Fitting a minibinder to a phospholipase/carboxylesterase/thioesterase domain-containing protein

The surface this binder covers is formed by two helical stretches of the target and their neighbouring loops. It offers leucine, methionine and alanine side chains, bordered by polar residues and exposed backbone. All the structures and binding outcomes we discuss come from computation, and none has been measured.

Here is the target: MPGTPPTSATFKSHTVIPPKTDSPANVLLLLHSIGDGPENFANLARNLNLPETTCISLCAPNNLPFGLPGYQWGEDVVFQGQDLSLDVKFAKAGFKTLKTVVEKLIADGWKPREIFFFGWGQGAICVFDYLCREGTEWTGMTSEFGGVVSIGGIIGSEVKTVVTDVAKKSNTPVVVCGGRNGLLTARAADRVKSFFKDVQVVKWDREGDGMMNDAKEALPVMQFFSRRLLSRKGVPEGFSELEA

And here is the 68-residue starting binder: MIRNKDWFNSDLSNEEAEELAEEKLEELREKYPDLDDDELMEKIIEILDEEGNWLLFMRVFNRLFLER

Modelled complex:
Amino acid sequence: MPGTPPTSATFKSHTVIPPKTDSPANVLLLLHSIGDGPENFANLARNLNLPETTCISLCAPNNLPFGLPGYQWGEDVVFQGQDLSLDVKFAKAGFKTLKTVVEKLIADGWKPREIFFFGWGQGAICVFDYLCREGTEWTGMTSEFGGVVSIGGIIGSEVKTVVTDVAKKSNTPVVVCGGRNGLLTARAADRVKSFFKDVQVVKWDREGDGMMNDAKEALPVMQFFSRRLLSRKGVPEGFSELEA
Amino acid sequence: MIRNKDWFNSDLSNEEAEELAEEKLEELREKYPDLDDDELMEKIIEILDEEGNWLLFMRVFNRLFLER
Repeated sequence: MPGTPPTSATFKSHTVIPPKTDSPANVLLLLHSIGDGPENFANLARNLNLPETTCISLCAPNNLPFGLPGYQWGEDVVFQGQDLSLDVKFAKAGFKTLKTVVEKLIADGWKPREIFFFGWGQGAICVFDYLCREGTEWTGMTSEFGGVVSIGGIIGSEVKTVVTDVAKKSNTPVVVCGGRNGLLTARAADRVKSFFKDVQVVKWDREGDGMMNDAKEALPVMQFFSRRLLSRKGVPEGFSELEA
Repeated sequence: MIRNKDWFNSDLSNEEAEELAEEKLEELREKYPDLDDDELMEKIIEILDEEGNWLLFMRVFNRLFLER
């Protein structure tokens, strides 16, 4: 039983990209990086053209200071040299924004397995904050979500949780991507593996953690979607098979 | 910072990209009848350049692996 697809009226600030089908099997949440907004990732969602998938490009909750354009998931802006830092302190607002969207989808009949995350930079850090935060009433780690794609993200410093029991690691599959000299160090990747049972680490042979430079860098992300996205095409009523 | 790569925009319309993806796949299957879909995808990556082809790459991938 698929959930009720969200529409442009479901969320005040987030952009919904409807699927090509009336009965989509998946929802993809896209979280932009610091200084961006929902418009670019709405275009990415249209370009991805994932079958049977409703996409939602979230708008981060906070403005940047001093009239700087764009939004952020955190409350403080830290400059590293002349560039904005992705290692920001998350306030309750970024976590609450994502939690509210996920709770609305679940209330509308979506199962966690049908919900996917795509985060870039600070957006990816927000996804991990949501999934890994100690003491949260929302049990992101105990649910199996469809999957997480993280571009240049890490589990941030505000996550204090330590997972010592392998049985308590999340079943949500994760692909984490980054280049040289970015946030996704070997230690950062090991930390993700300490929270999640199924982690693919993609390290690009180029500087920085920015979005994919070419088709070769994108291929692992698209292969991840191929393995995890659900399909209802050709599946008889009452059967839920994974396409793979 | 935001737009160093053309992931968010394309020179092609969605209709143009779908049409080219179908044509390219037919061409490659005829040229390489013994390659499986993974090997075909690698050929396609070798052929496509970074510019103006992101939408085509994604449409070809979707046809091979997501829309089966």

At the outset, the binder's third helix lies across target N47 to P51 and A215 to S226. Its second helix reaches A215, and an early loop sits against L44.

We begin with two substitutions, R to Y at position 3 and W to L at position 54, and the variant ranks better. In the early loop, R3 only grazes target N40, whereas Y3 hydrogen bonds to D36 and rests against W120. On the third helix, L54 keeps target D214 and A215 but gives up N213 and A218. We cannot divide the credit, and both carry forward.

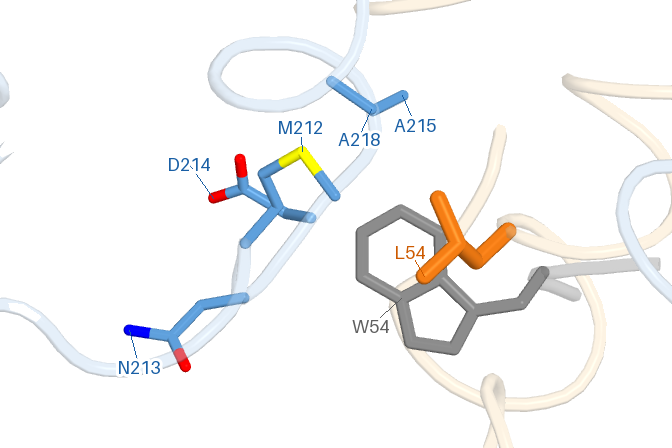
W to L at position 54 near target D214 and A215, with the old side chain gray, the new one orange and the target blue. Here and below, any dashes link polar atoms that lie close in one sampled model; the description keeps to bonds found in a majority of the models.

Next come W to L at position 7 and L to A at position 48, together predicted to be advantageous. The smaller loop residue L7 holds on to target L44 and N47 but loses the hydrogen bond to M212's backbone. Binder position 48, on the second helix, goes from no stable contact to brushing A215, and its neighbour D49 gains a hydrogen bond to target K216's backbone. Perhaps less bulk lets that helix settle closer. We keep both.

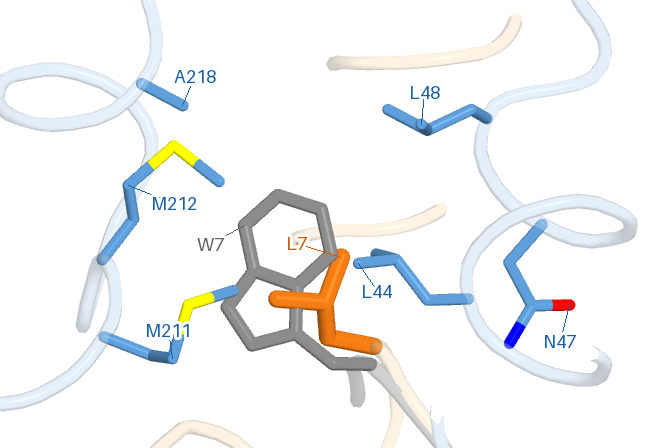
W to L at position 7, beside target L44, N47 and M212.

With Y to F at position 3 and F to L at position 65, the variant ranks far worse. Beforehand, Y3 lies against target M211, and F65, on the third helix, skims S226. Afterwards, the binder cannot be placed reliably. Losing the tyrosine hydroxyl may matter, but so may losing the ring at 65. Neither is kept.

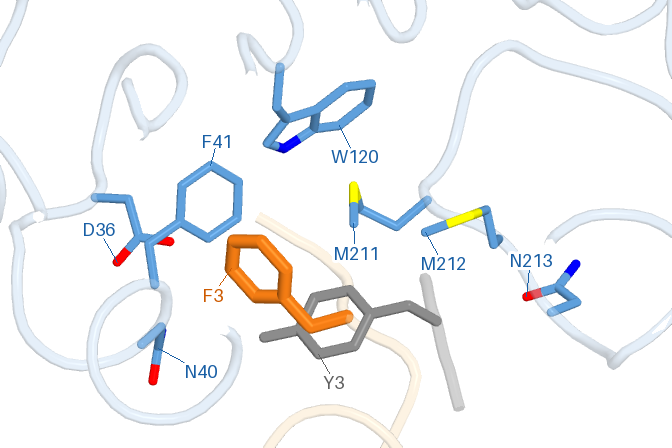
Y to F at position 3, with target D36, W120 and M211.

Changing M to V at position 58 ranks better. This third-helix methionine touches target L48 and M222, while valine touches just L48. The contacts do not explain the gain, though a compact hydrophobic side chain may sit more comfortably here. V58 joins the best design so far.

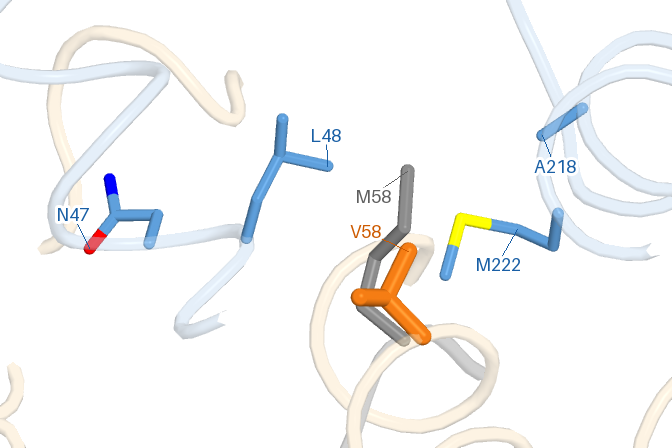
M to V at position 58, near target L48 and M222.

L to Y at position 54 is predicted to be severely damaging. Leucine rests on target D214 and A215, but tyrosine leaves no dependable model of the complex. Its rigid ring and hydroxyl may fit poorly here, although the starting tryptophan was accommodated, so size alone is an unlikely explanation. Leucine stays.

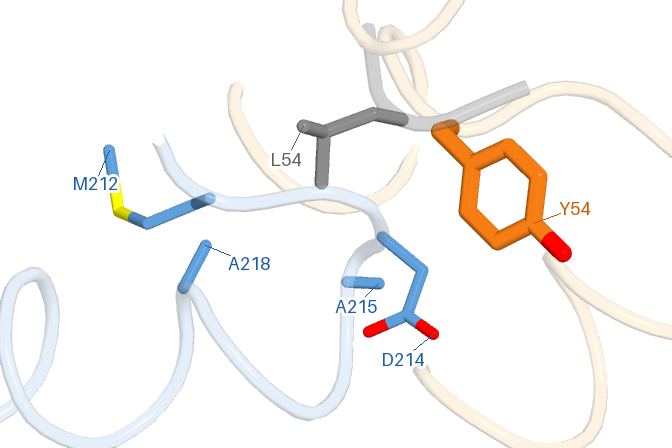
L to Y at position 54, facing target D214 and A215.

F to L at position 57 is predicted to be tolerated, ranking about the same. From the third helix, phenylalanine spans target A215, A218, L219 and M222, while leucine reaches only A215. New contacts between binder Y3 and target D36 may offset the loss. With nothing gained overall, we retain F57.

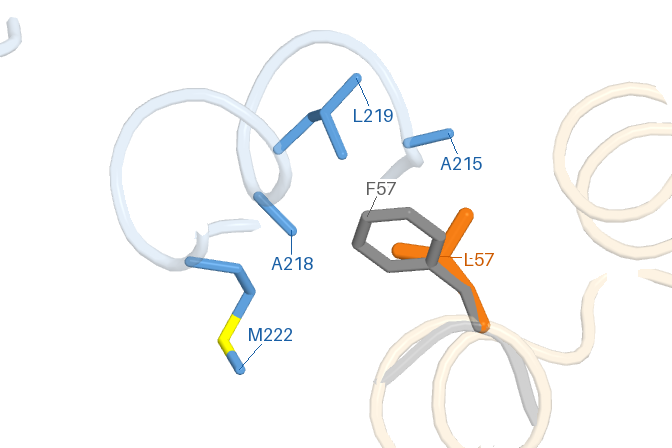
F to L at position 57, with target A215, A218, L219 and M222.

The variant with L to I at position 54 ranks better. Isoleucine keeps target D214 and trades A215 for A218, while binder Y3 picks up D36 and N40. The two side chains are isomers, so shape probably matters: branching nearer the backbone may suit this spot. I54 carries forward.

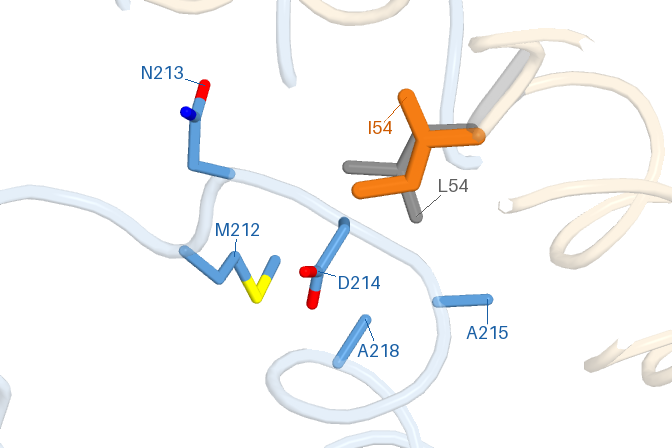
L to I at position 54, near target D214, A215 and A218.

Now take D to L at position 49, which ranks far worse. Binder D49 sits close to target D214, seemingly an awkward meeting of negative charges. But it also hydrogen bonds to the backbone of A215 and K216, where amide groups at the start of a helix can welcome a carboxylate. Leucine merely touches D214. The lost bonds apparently outweigh any relief from repulsion, and D49 stays.

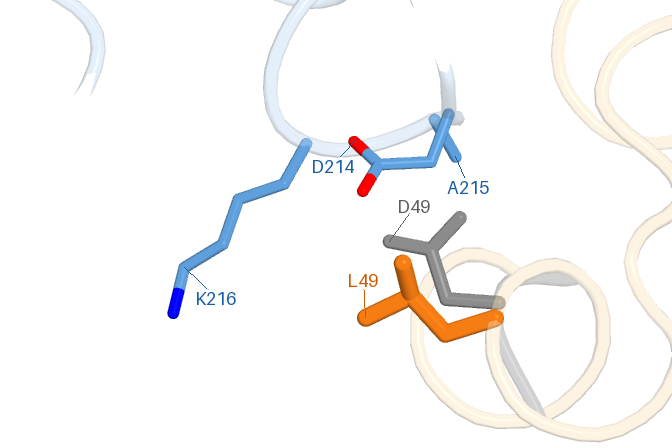
D to L at position 49, beside target D214, A215 and K216.

For F to V at position 57, the predicted damage is large. Valine retains only target A215 from the patch that phenylalanine covers. The tolerated leucine did the same, so those contacts cannot explain the difference. Valine is shorter and less suited to helices, and here binder D49 also loses its bond to A215's backbone, which may contribute. We keep phenylalanine.

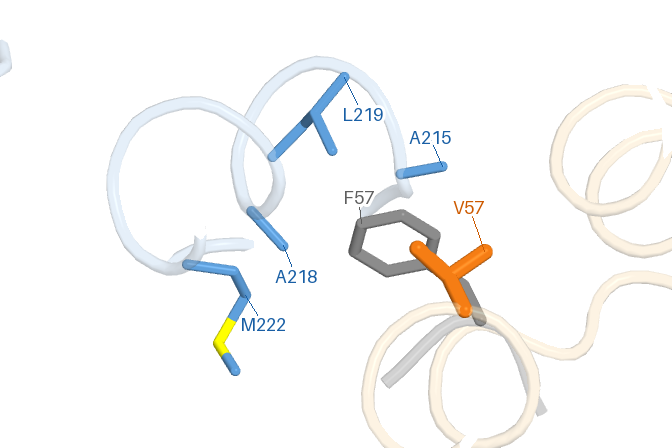
F to V at position 57, facing target A215, A218, L219 and M222.

Pairing D to K at position 49 with R to Y at position 68 ranks far worse. The backbone bonds made by D49 and the glancing contact of the terminal R68 with target K233 give way to an uncertain placement of the whole binder. Lysine could attract target D214 but cannot accept those hydrogen bonds. This pair does not isolate either substitution, and both are dropped.

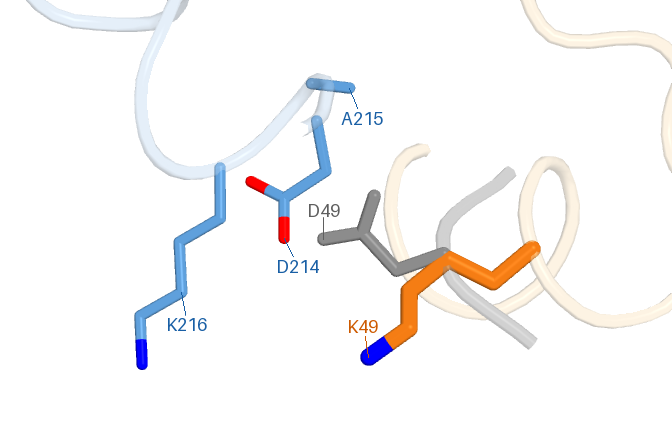
D to K at position 49, with target D214, A215 and K216.

I to V at position 54 is predicted to be strongly damaging. One carbon smaller, valine keeps target D214 but no longer reaches A218, and binder Y3 loses its hydrogen bond to D36. Branching alone seems insufficient without the reach, so isoleucine remains.

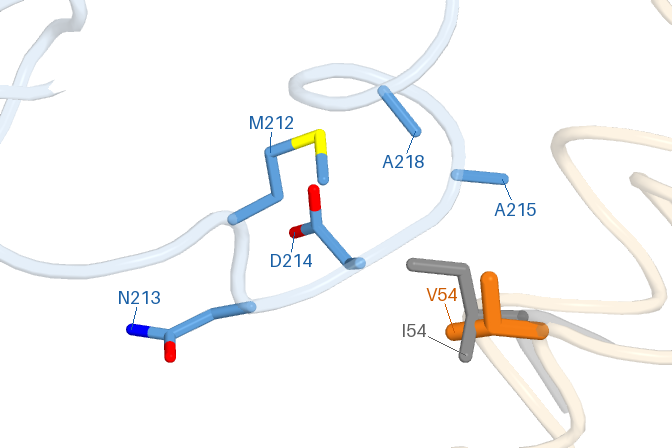
I to V at position 54, near target D214 and A218.

On its own, R to Y at position 68 ranks far worse. Both side chains scarcely meet target K233, and although binder L7 loses M212, the contacts offer no clear explanation. This substitution could therefore account for the earlier pair's poor ranking without any help from lysine. R68 stays.

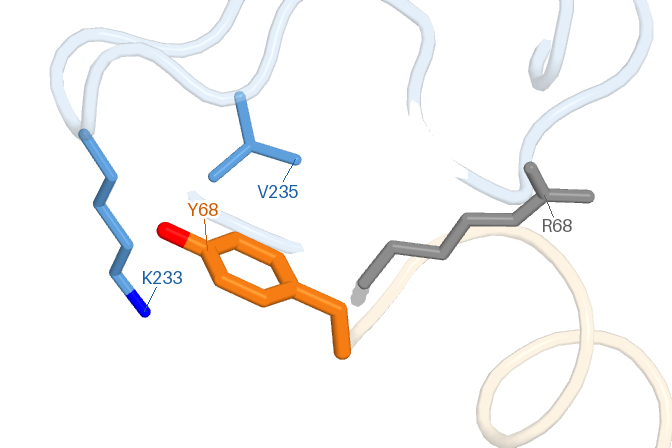
R to Y at position 68, with target K233 and V235.

R to F at position 59 leaves the ranking essentially unchanged. This third-helix arginine hydrogen bonds to target N47's backbone and leans on N49, and phenylalanine keeps only the latter contact. The bond seems dispensable, perhaps because binder N14 gains one to target R46's backbone. The best design so far keeps arginine.

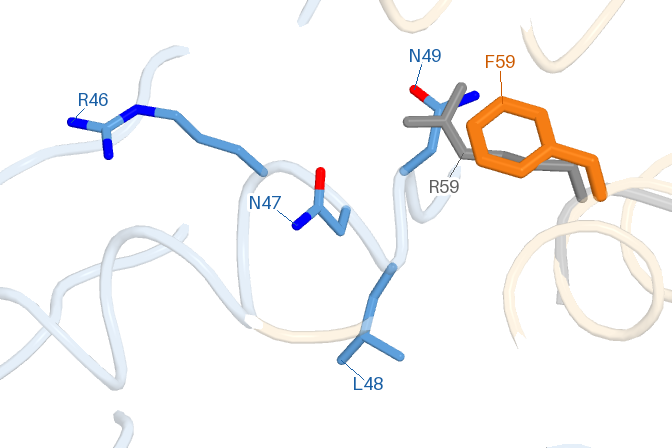
R to F at position 59, beside target N47 and N49.

A variant with N to H at position 62 ranks far worse. From the third helix, asparagine hydrogen bonds to the backbone of target L48 and N49. Histidine keeps the L48 bond but only rests against N49, and distant binder Y3 loses D36 and W120. The small amide probably matches this backbone better than a ring does, so N62 remains.

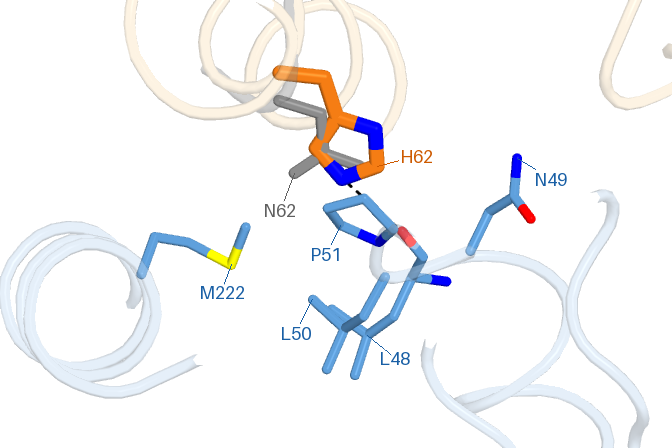
N to H at position 62, near target L48, N49 and P51.

Y to K at position 3 together with L to W at position 7 ranks worse. Tyrosine bonds to target D36 and nestles among N40, F41, W120 and M211, whereas lysine finds no lasting partner. Tryptophan regains A218 and the bond to M212's backbone that leucine lacks. Losing the tyrosine is a plausible cause, but the pair cannot establish that, and neither is adopted.

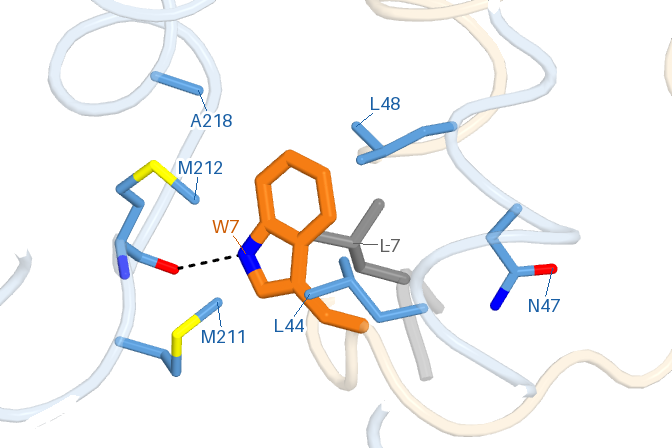
L to W at position 7, with target L44, M212 and A218.

The best design overall carries Y3, L7, A48, I54 and V58. It ranks far better than the start, and its interface is predicted with confidence.

Its sequence is: MIYNKDLFNSDLSNEEAEELAEEKLEELREKYPDLDDDELMEKIIEIADEEGNILLFVRVFNRLFLER

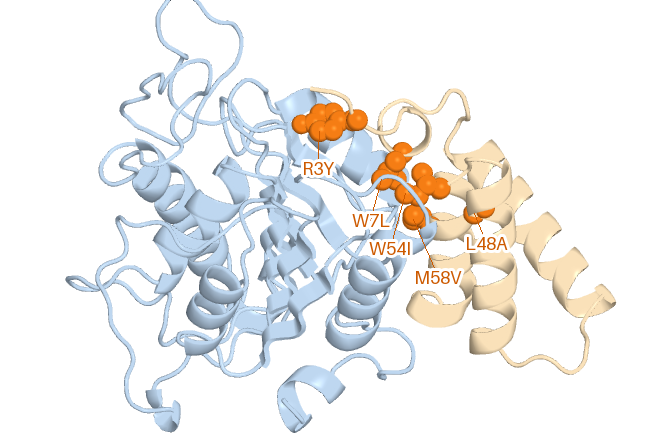
The final complex, with the target pale blue, the binder pale orange and the side chains that differ from the start as orange spheres.

So what does this target want? The predictions favor hydrophobic side chains of the right shape on the binder's third helix: isoleucine at 54 against target A218, valine at 58 against target L48, and phenylalanine or leucine at 57 by A215. Binder F61 and L66 extend that face towards target S226 and P51, though neither was varied. In the early loop, the favored design has tyrosine at 3 and leucine at 7, with alanine at 48 on the second helix, each introduced only as part of a pair.

The predictions also favor small polar side chains that hydrogen bond to the target's backbone, aspartate at binder position 49 and asparagine at 62, while 59 appears more forgiving. They argue against tyrosine or valine at 54, valine at 57, histidine at 62 and tyrosine at 68, and against replacing binder D49 just because a like charge lies nearby.